Sequence variants of a minibinder against an ArsR family regulator

Target, an ArsR family transcriptional regulator from Bacillales: MKMEWTLKTDEELRESLRICQFDEGELERQAAFHKGLADPTRLKIVRLLGIAPMCLCELSSALEMPNSTLTHHLRLLERGEVIRSTRLGRNTVFQLTEKEVGEHV

Starting minibinder, 94 residues: GMTLKEVMEEILRLIRTGEDEERAEELLEQAVEMAFDLFENGFTKENADAIYDFLFEDADANYRFFMAAEDMGYSLDQIDSLVQAVKAFREANQ

Predicted structure:
């Protein structure tokens, strides 16, 4: 496979940027999604929530993890829209979102 | 006004009963502000114990504290630093 490359002019680069049509908001959301998944512990949380919605106490017990450490991971997952939280009575319950593939720019 | 311990105890009561969500949110903001002021200016044993009991003994209170602090503009790293400082202070003073 041959790579064809020539040095681009400033005008050609401006045209390339125009063609990309970056959506900064969408890029930030996509980056947050990937950051949310970029940790082995957070992947375990996602796998558990793939089985069923779970409350914070259930996740803490299953993972043998202190509340504050678990909360940090859950906040990163929620900011990435990987999970959502719902208050049901006195419990905070977590579930996966539907946003696994549709967040590409 | 209310001490930090009194604020945190009332938050726990309101969360557990569901009685007055607006008041619970107001007190959560107050607790966050007081906790970070103590983080900057130094803990006492009583205040560190109150924060520790609130954050480490009740999972829902812990989660609500993080949410309130994020809404007030604190980063997760800043909140983690507070939590670790409270834990370290309590361990050093046990």
């Amino acid at each position: 496979m041959k790579m064809e490359w020539t040095l681009k002019t400033d005008e050609e680069l401006r045209e390339s940027l125009r063609i990309c049509q970056f959506d900064e908001g969408e890029l930030e959301r996509q980056a947050a999604f990937h950051k949310g998944l970029a940790d082995p512990t957070r992947l375990k949380i996602v796998r558990l929530l793939g089985i069923a919605p779970m409350c914070l106490c259930e996740l803490s017990s299953a993972l043998e993890m202190p509340n504050s450490t678990l909360t940090h991971h859950l906040r990163l997952l929620e900011r990435g829209e990987v999970i959502r939280s719902t208050r049901l009575g006195r419990n905070t319950v977590f579930q996966l979102t539907e946003k696994e593939v549709g967040e590409h720019v | 006004g209310m001490t930090l311990k009194e604020v945190m105890e009332e938050i726990l009561r309101l969360i557990r009963t569901g009685e007055d969500e607006e008041r619970a949110e107001e007190l959560l903001e107050q607790a966050v502000e007081m906790a970070f002021d103590l983080f900057e200016n130094g803990f006492t044993k009583e205040n560190a114990d109150a924060i520790y009991d609130f954050l480490f003994e009740d999972a829902d209170a812990n989660y609500r504290f993080f949410m309130a602090a994020e809404d007030m503009g604190y980063s997760l790293d800043q909140i983690d630093s507070l939590v670790q400082a409270v834990k370290a202070f309590r361990e050093a003073n046990q």

The site comprised target residues in helices (L56, C57, N67, S68, T69, T71, H72, R75, L76, E78, R79), strands (S85, R87, N91, T92, F94) and loops (P66, R90). All structures and changes in binding were computed, not measured. Each variant was made from and compared with the parent sequence, meaning the best design up to that point. Below, residues belong to the binder unless marked as the target's.

1. Carrying D77→F, the binder was predicted to bind worse than the parent sequence. The mutation replaced an acid in helix 5 with an aromatic ring. Neither design could be placed reliably on the target, so contacts offered no explanation.

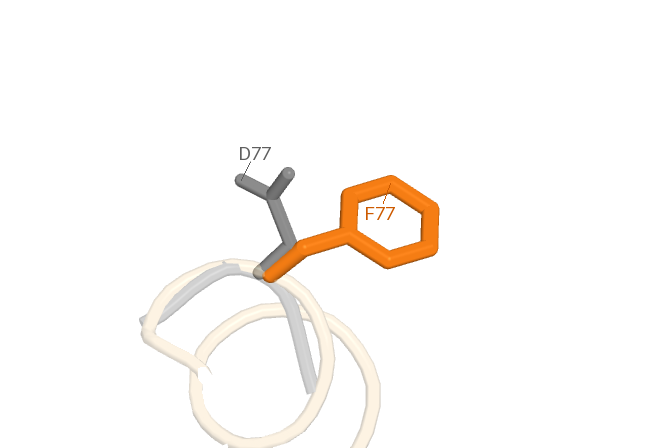
D77→F, with the old binder laid onto the new pose, the old side chain gray and the new one orange; target residues, blue in close-ups, are too distant to appear. Only one of the repeated predictions is pictured each time, with dashes for its possible hydrogen bonds; a bond that most other predictions lack is treated as absent in the text.

2. When Y63→E was introduced, the predicted complex was weaker. Helix 4 exchanged an aromatic side chain for a charged one, but the binding mode remained uncertain and the loss could not be traced to a contact.

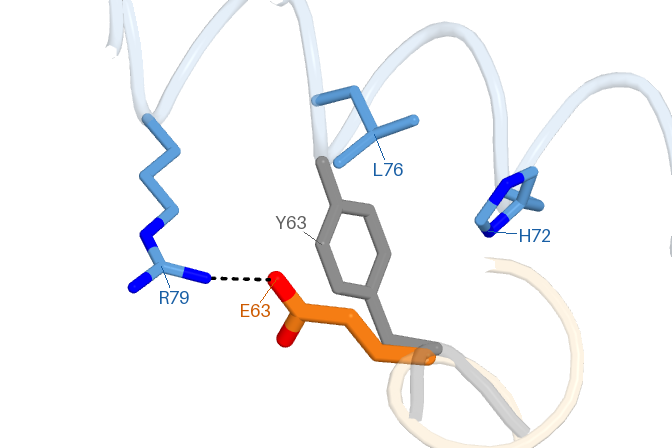
Y63→E with target H72, L76 and R79, the old binder laid onto the new pose.

3. F56→E was assessed; the binder was predicted to far outperform the parent sequence. It now adopted a well-defined pose, in which E56 of helix 3 formed backbone-mediated hydrogen bonds with target N67 and also bonded to target S68. A carboxylate can accept hydrogen bonds that a phenyl ring cannot, which probably suited this polar patch. The mutation was retained.

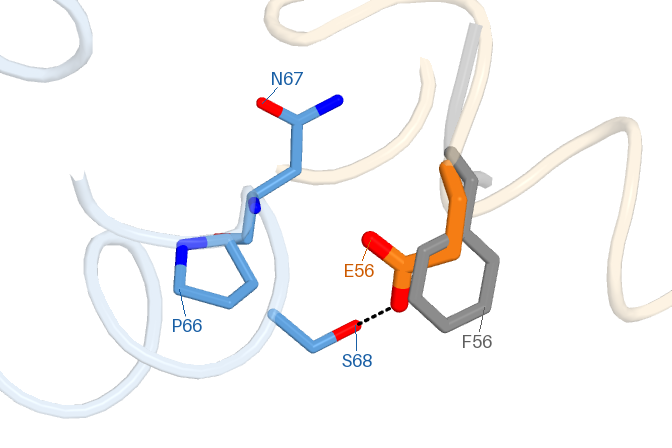
F56→E with target P66, N67 and S68.

4. With E57→G, the binder was expected to bind better than the parent sequence. This helix 3 position only grazed target N67 before and after, while Y63 switched a hydrogen bond from target R75 to target S85. The local contacts did not explain the gain. G57 was carried forward.

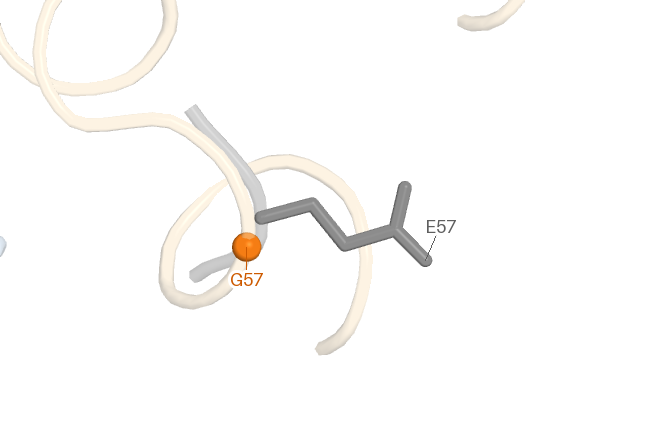
E57→G, with no target residue near enough to be drawn.

5. When E70→H was introduced, the modelled complex was much weaker. E70 in helix 4 had lain against target R75 and formed a salt bridge with it, whereas histidine hardly reached it. Y63 also lost its packing there, although L76 gained contact with target H72. Losing both charge pairing and packing at the arginine was the likely cost.

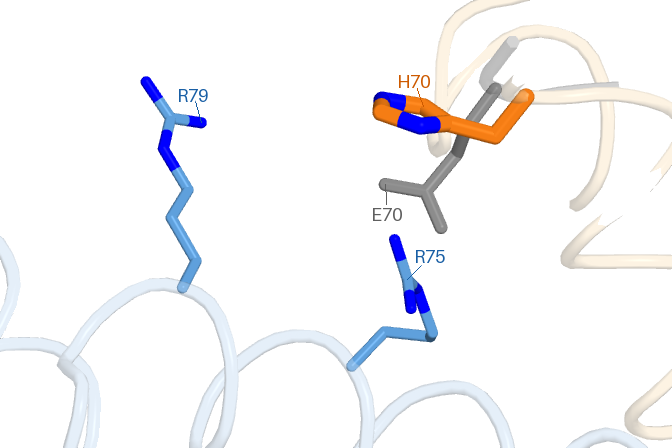
E70→H with target R75 and R79.

6. E21→W, F66→E, M67→E and L76→Q were assessed together; the binder was predicted to fall far short of the parent sequence. F66 had covered target S68, T71 and H72, of which E66 kept only T71, and Q76 lost contact with target L76. W21 traded a salt bridge with target R87 for packing against target R90, while E67 left target R75 to pair with target R87. Reduced hydrophobic packing was a plausible cause, but no mutation was isolated.

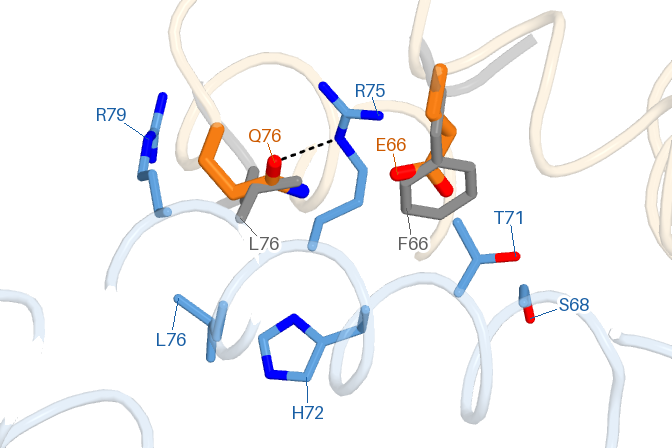
F66→E and L76→Q with target S68, T71, H72, R75, L76 and R79.

7. Carrying A59→Q, R64→D, E70→Y and L76→Q, the binder was predicted to bind far worse. The pose shifted, with hydrogen bonds from Q59 to target C57 and N91, from Y70 to target S68, and from Q76 to target T69. D64 paired with target R87, but the salt bridges of E21 and E70 disappeared, as did the bonds between E56 and target N67. The new contacts apparently did not compensate for those displaced.

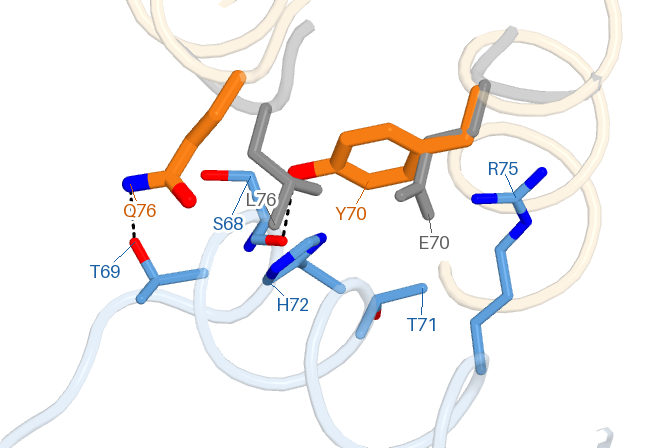
E70→Y and L76→Q with target S68, T69, H72 and R75, the old binder laid onto the new pose.

8. When N62→Y was introduced, the computed complex was far weaker. N62 in helix 4 had sat against target N67 and S68, hydrogen bonding to target S68 and T71. With tyrosine, no reliable pose emerged, suggesting that the ring was too large for this polar niche.

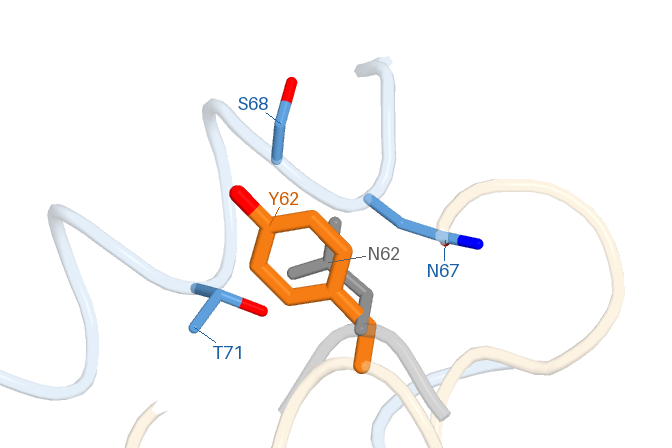
N62→Y with target N67, S68 and T71.

9. F66→S was assessed; the binder underperformed the parent sequence in the prediction. The helix 4 ring had rested across target S68, T71 and H72, whereas serine merely brushed target T71 and R75. Y63 also moved a hydrogen bond from target S85 to target R75. The small side chain probably left too much of the target helix uncovered.

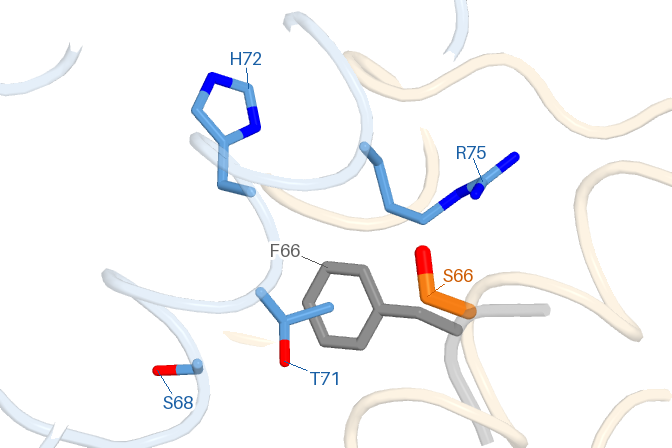
F66→S with target S68, T71, H72 and R75.

10. With D60→M, the binder was expected to bind worse. Methionine turned the marginal contacts of this helix 4 position with target L56, N91 and T92 into close ones, but E70 lost its packing against target R75. A nonpolar side chain may have been a poor match for the largely polar strand.

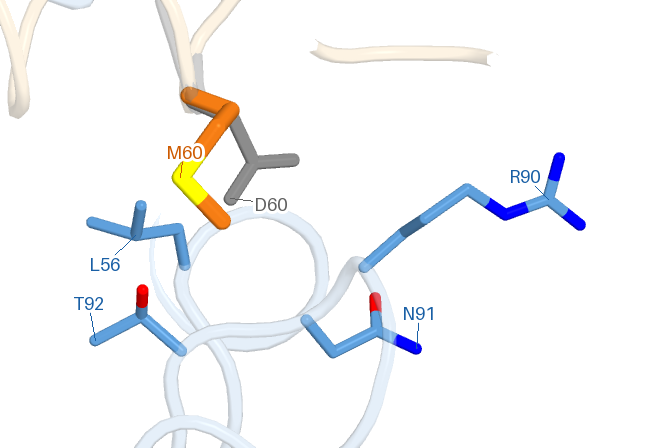
D60→M with target L56, R90, N91 and T92.

11. When E70→I was introduced, the predicted complex was weaker. Isoleucine still leaned on target R75 but could form no salt bridge, and Y63 lost contacts with target R75 and S85. The penalty was milder than with histidine, suggesting that both packing and charge counted at position 70.

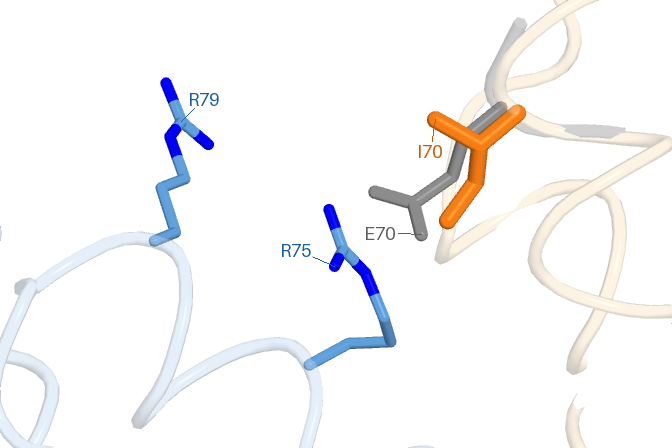
E70→I with target R75 and R79.

12. N62→S was assessed; the binder was predicted to perform much like the parent sequence, which was kept. Serine preserved the contact with target N67 and the hydrogen bond to target T71, although both it and F66 lost target S68. New packing by Y63, F66 and L76, against target T71, R75 and R79 respectively, may have offset this.

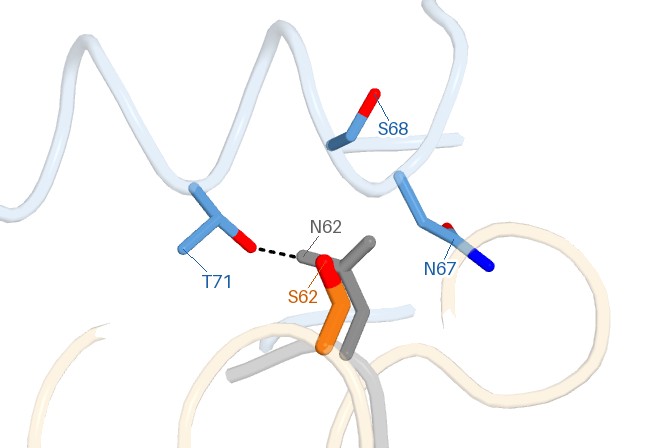
N62→S with target N67, S68 and T71.

13. Carrying E9→K, I51→L, N62→D and S81→G, the binder was predicted to bind far worse. D62 kept the partners of the asparagine, the other mutated positions made no persistent target contact, and Y63 shifted from target S85 toward target T71 and R75. These contacts did not account for the loss. A partly buried charge at position 62 or a helix loosened by G81 remained untested possibilities.

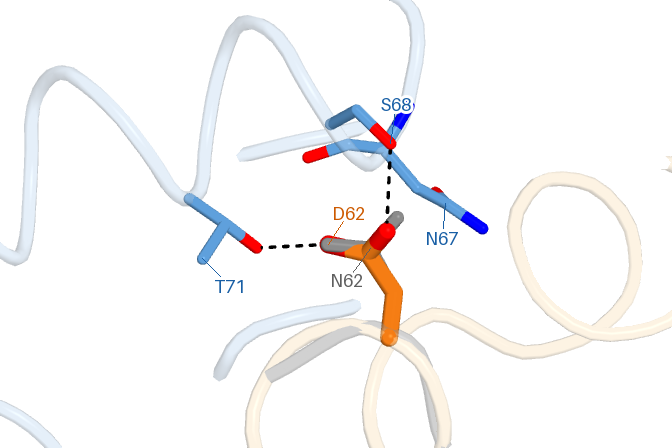
N62→D with target N67, S68 and T71.

14. When A59→E, N62→D, Y63→E and V83→M were introduced, the modelled complex was much weaker, and its geometry became uncertain. In the parent sequence, A59 met target L56, N62 and V83 met target S68, and Y63 nestled among target L56, R75, E78, T92 and F94. Adding acids along this partly hydrophobic surface, near target E78, was probably unfavorable, though individual effects were unresolved.

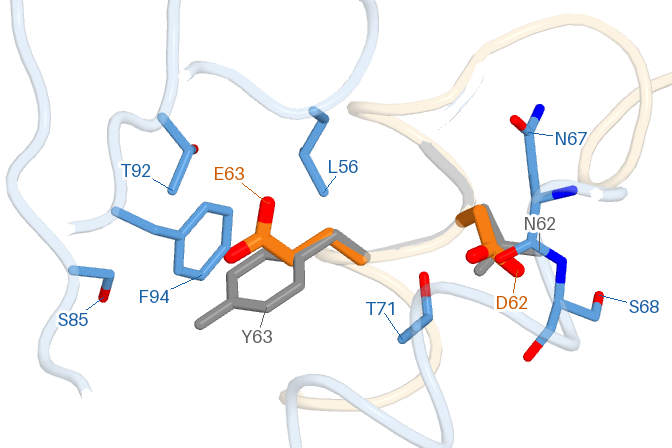
Y63→E and N62→D with target L56, N67, S68, T71, S85, T92 and F94, the variant laid onto the earlier pose.

15. D60→E, N62→S, R64→I and M67→R were assessed together; the binder was predicted to outperform the parent sequence. The longer E60 reached target N91 and T92, hydrogen bonding to the side chain and backbone of the latter. S62 bonded to target T71 and the backbone of target N67. I64 made no lasting contact but removed a positive charge near target R87, whereas R67 placed one against target R75. Better hydrogen bonding and less repulsion at target R87 may have helped, but the gain belonged to the set, and all four mutations were retained.

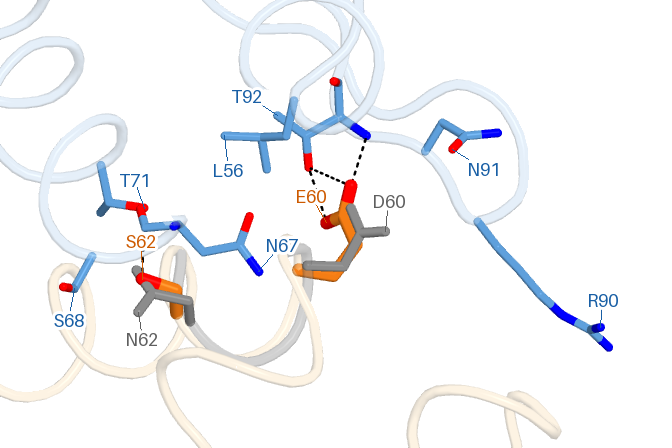
N62→S and D60→E with target N67, S68, T71, N91 and T92.

16. With K87→Q, the binder was expected to bind about as well as the parent sequence. The hydrogen bond from this helix 5 position to target S68 gave way to a glancing contact, implying that it had contributed little. K87 was kept.

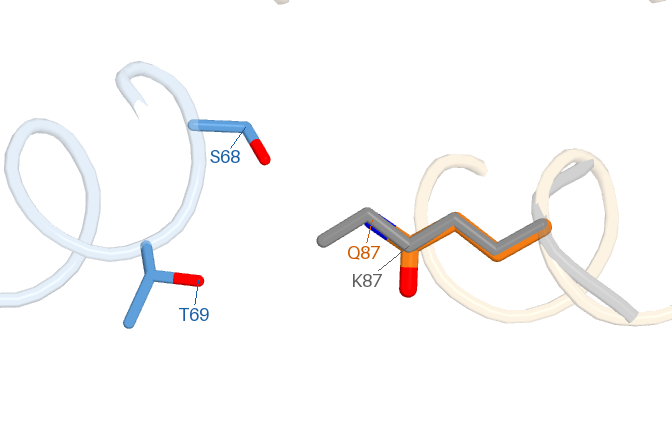
K87→Q with target S68 and T69.

17. When E70→D was introduced, the computed complex was far weaker. In this parent sequence, E70 formed salt bridges with target R75 and R79 and lay along the former. Aspartate kept only the bridge to target R75, and L76 and D80 lost contact with target H72. Negative charge seemed insufficient without the reach of glutamate.

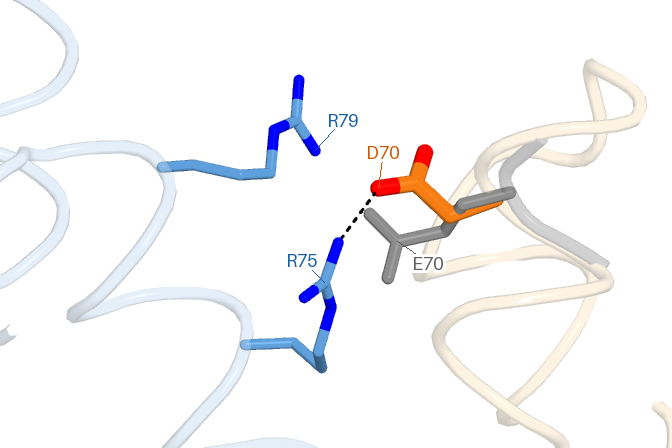
E70→D with target R75 and R79.

18. R16→L, E56→H, F66→R and D80→A were assessed together; the binder was predicted to perform far worse and could no longer be positioned reliably. Previously, the R16 backbone had bonded to target R90, E56 had bonded to target N67 and S68, and F66 and D80 had both contacted target H72. Losing the E56 bonds or bringing R66 near target R75 could have contributed, but the effects were not separable.

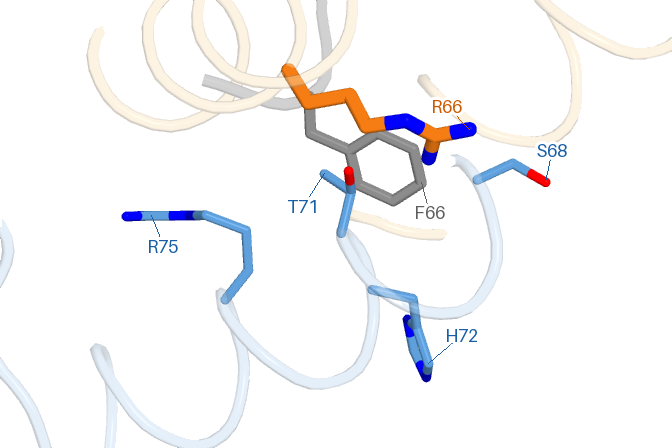
F66→R with target S68, T71, H72 and R75.

19. Carrying Y63→F, the binder was predicted to bind worse. The ring stayed against target L56, T71, R75, T92 and F94, but the hydrogen bonds to target E78 and S85 vanished, and V83 lost contact with target S68. The tyrosine hydroxyl thus appeared to add to what the ring provided.

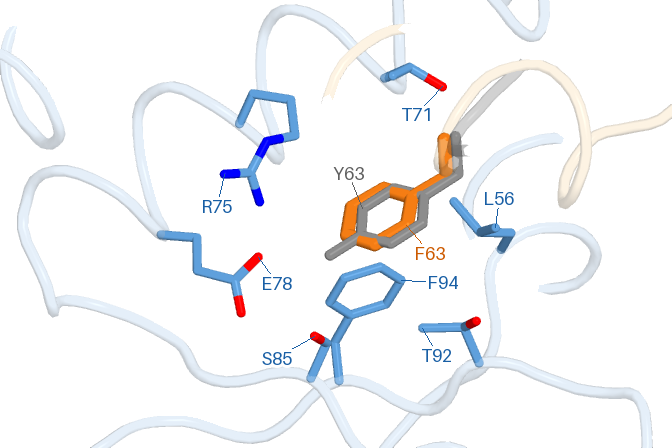
Y63→F with target L56, T71, R75, E78, S85, T92 and F94.

Variant 15 was the best overall and was predicted to bind far better than the starting design, with a confidently modelled interface. It carried F56→E, E57→G, D60→E, N62→S, R64→I and M67→R.

Final sequence: GMTLKEVMEEILRLIRTGEDEERAEELLEQAVEMAFDLFENGFTKENADAIYDFLEGDAEASYIFFRAAEDMGYSLDQIDSLVQAVKAFREANQ

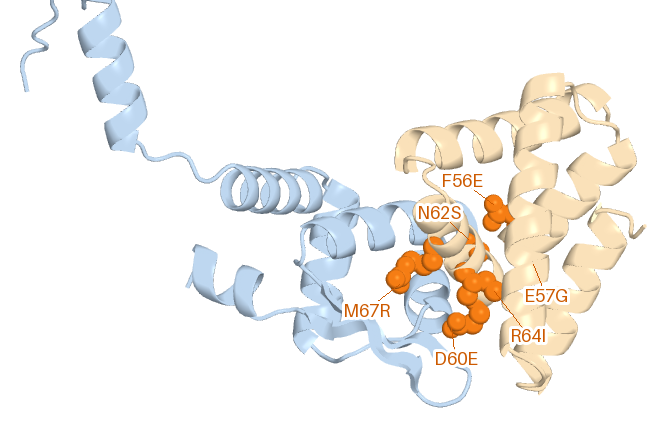
The final complex, with the target pale blue, the binder pale orange and side chains differing from the start shown as orange spheres.

The predictions favored an interface centred on helix 4. Position 63 called for tyrosine, with its ring against target L56 and F94 and its hydroxyl at target E78 and S85. Position 66 suited phenylalanine across target T71, H72 and R75, and position 70 a glutamate long enough to engage target R75 and R79. The polar patch around target N67, S68 and T71 favored glutamate at 56 and a small, neutral hydrogen-bonding residue, serine or asparagine, at 62. Glycine was preferred to glutamate at 57. E60 at target T92 and an uncharged residue at 64 were favored only as part of a set, while helix 5 supplied further packing through L76, D80 and V83. The predictions disfavored bulk at 62, methionine at 60, loss of the ring at 63 or 66, and a shorter or uncharged side chain at 70.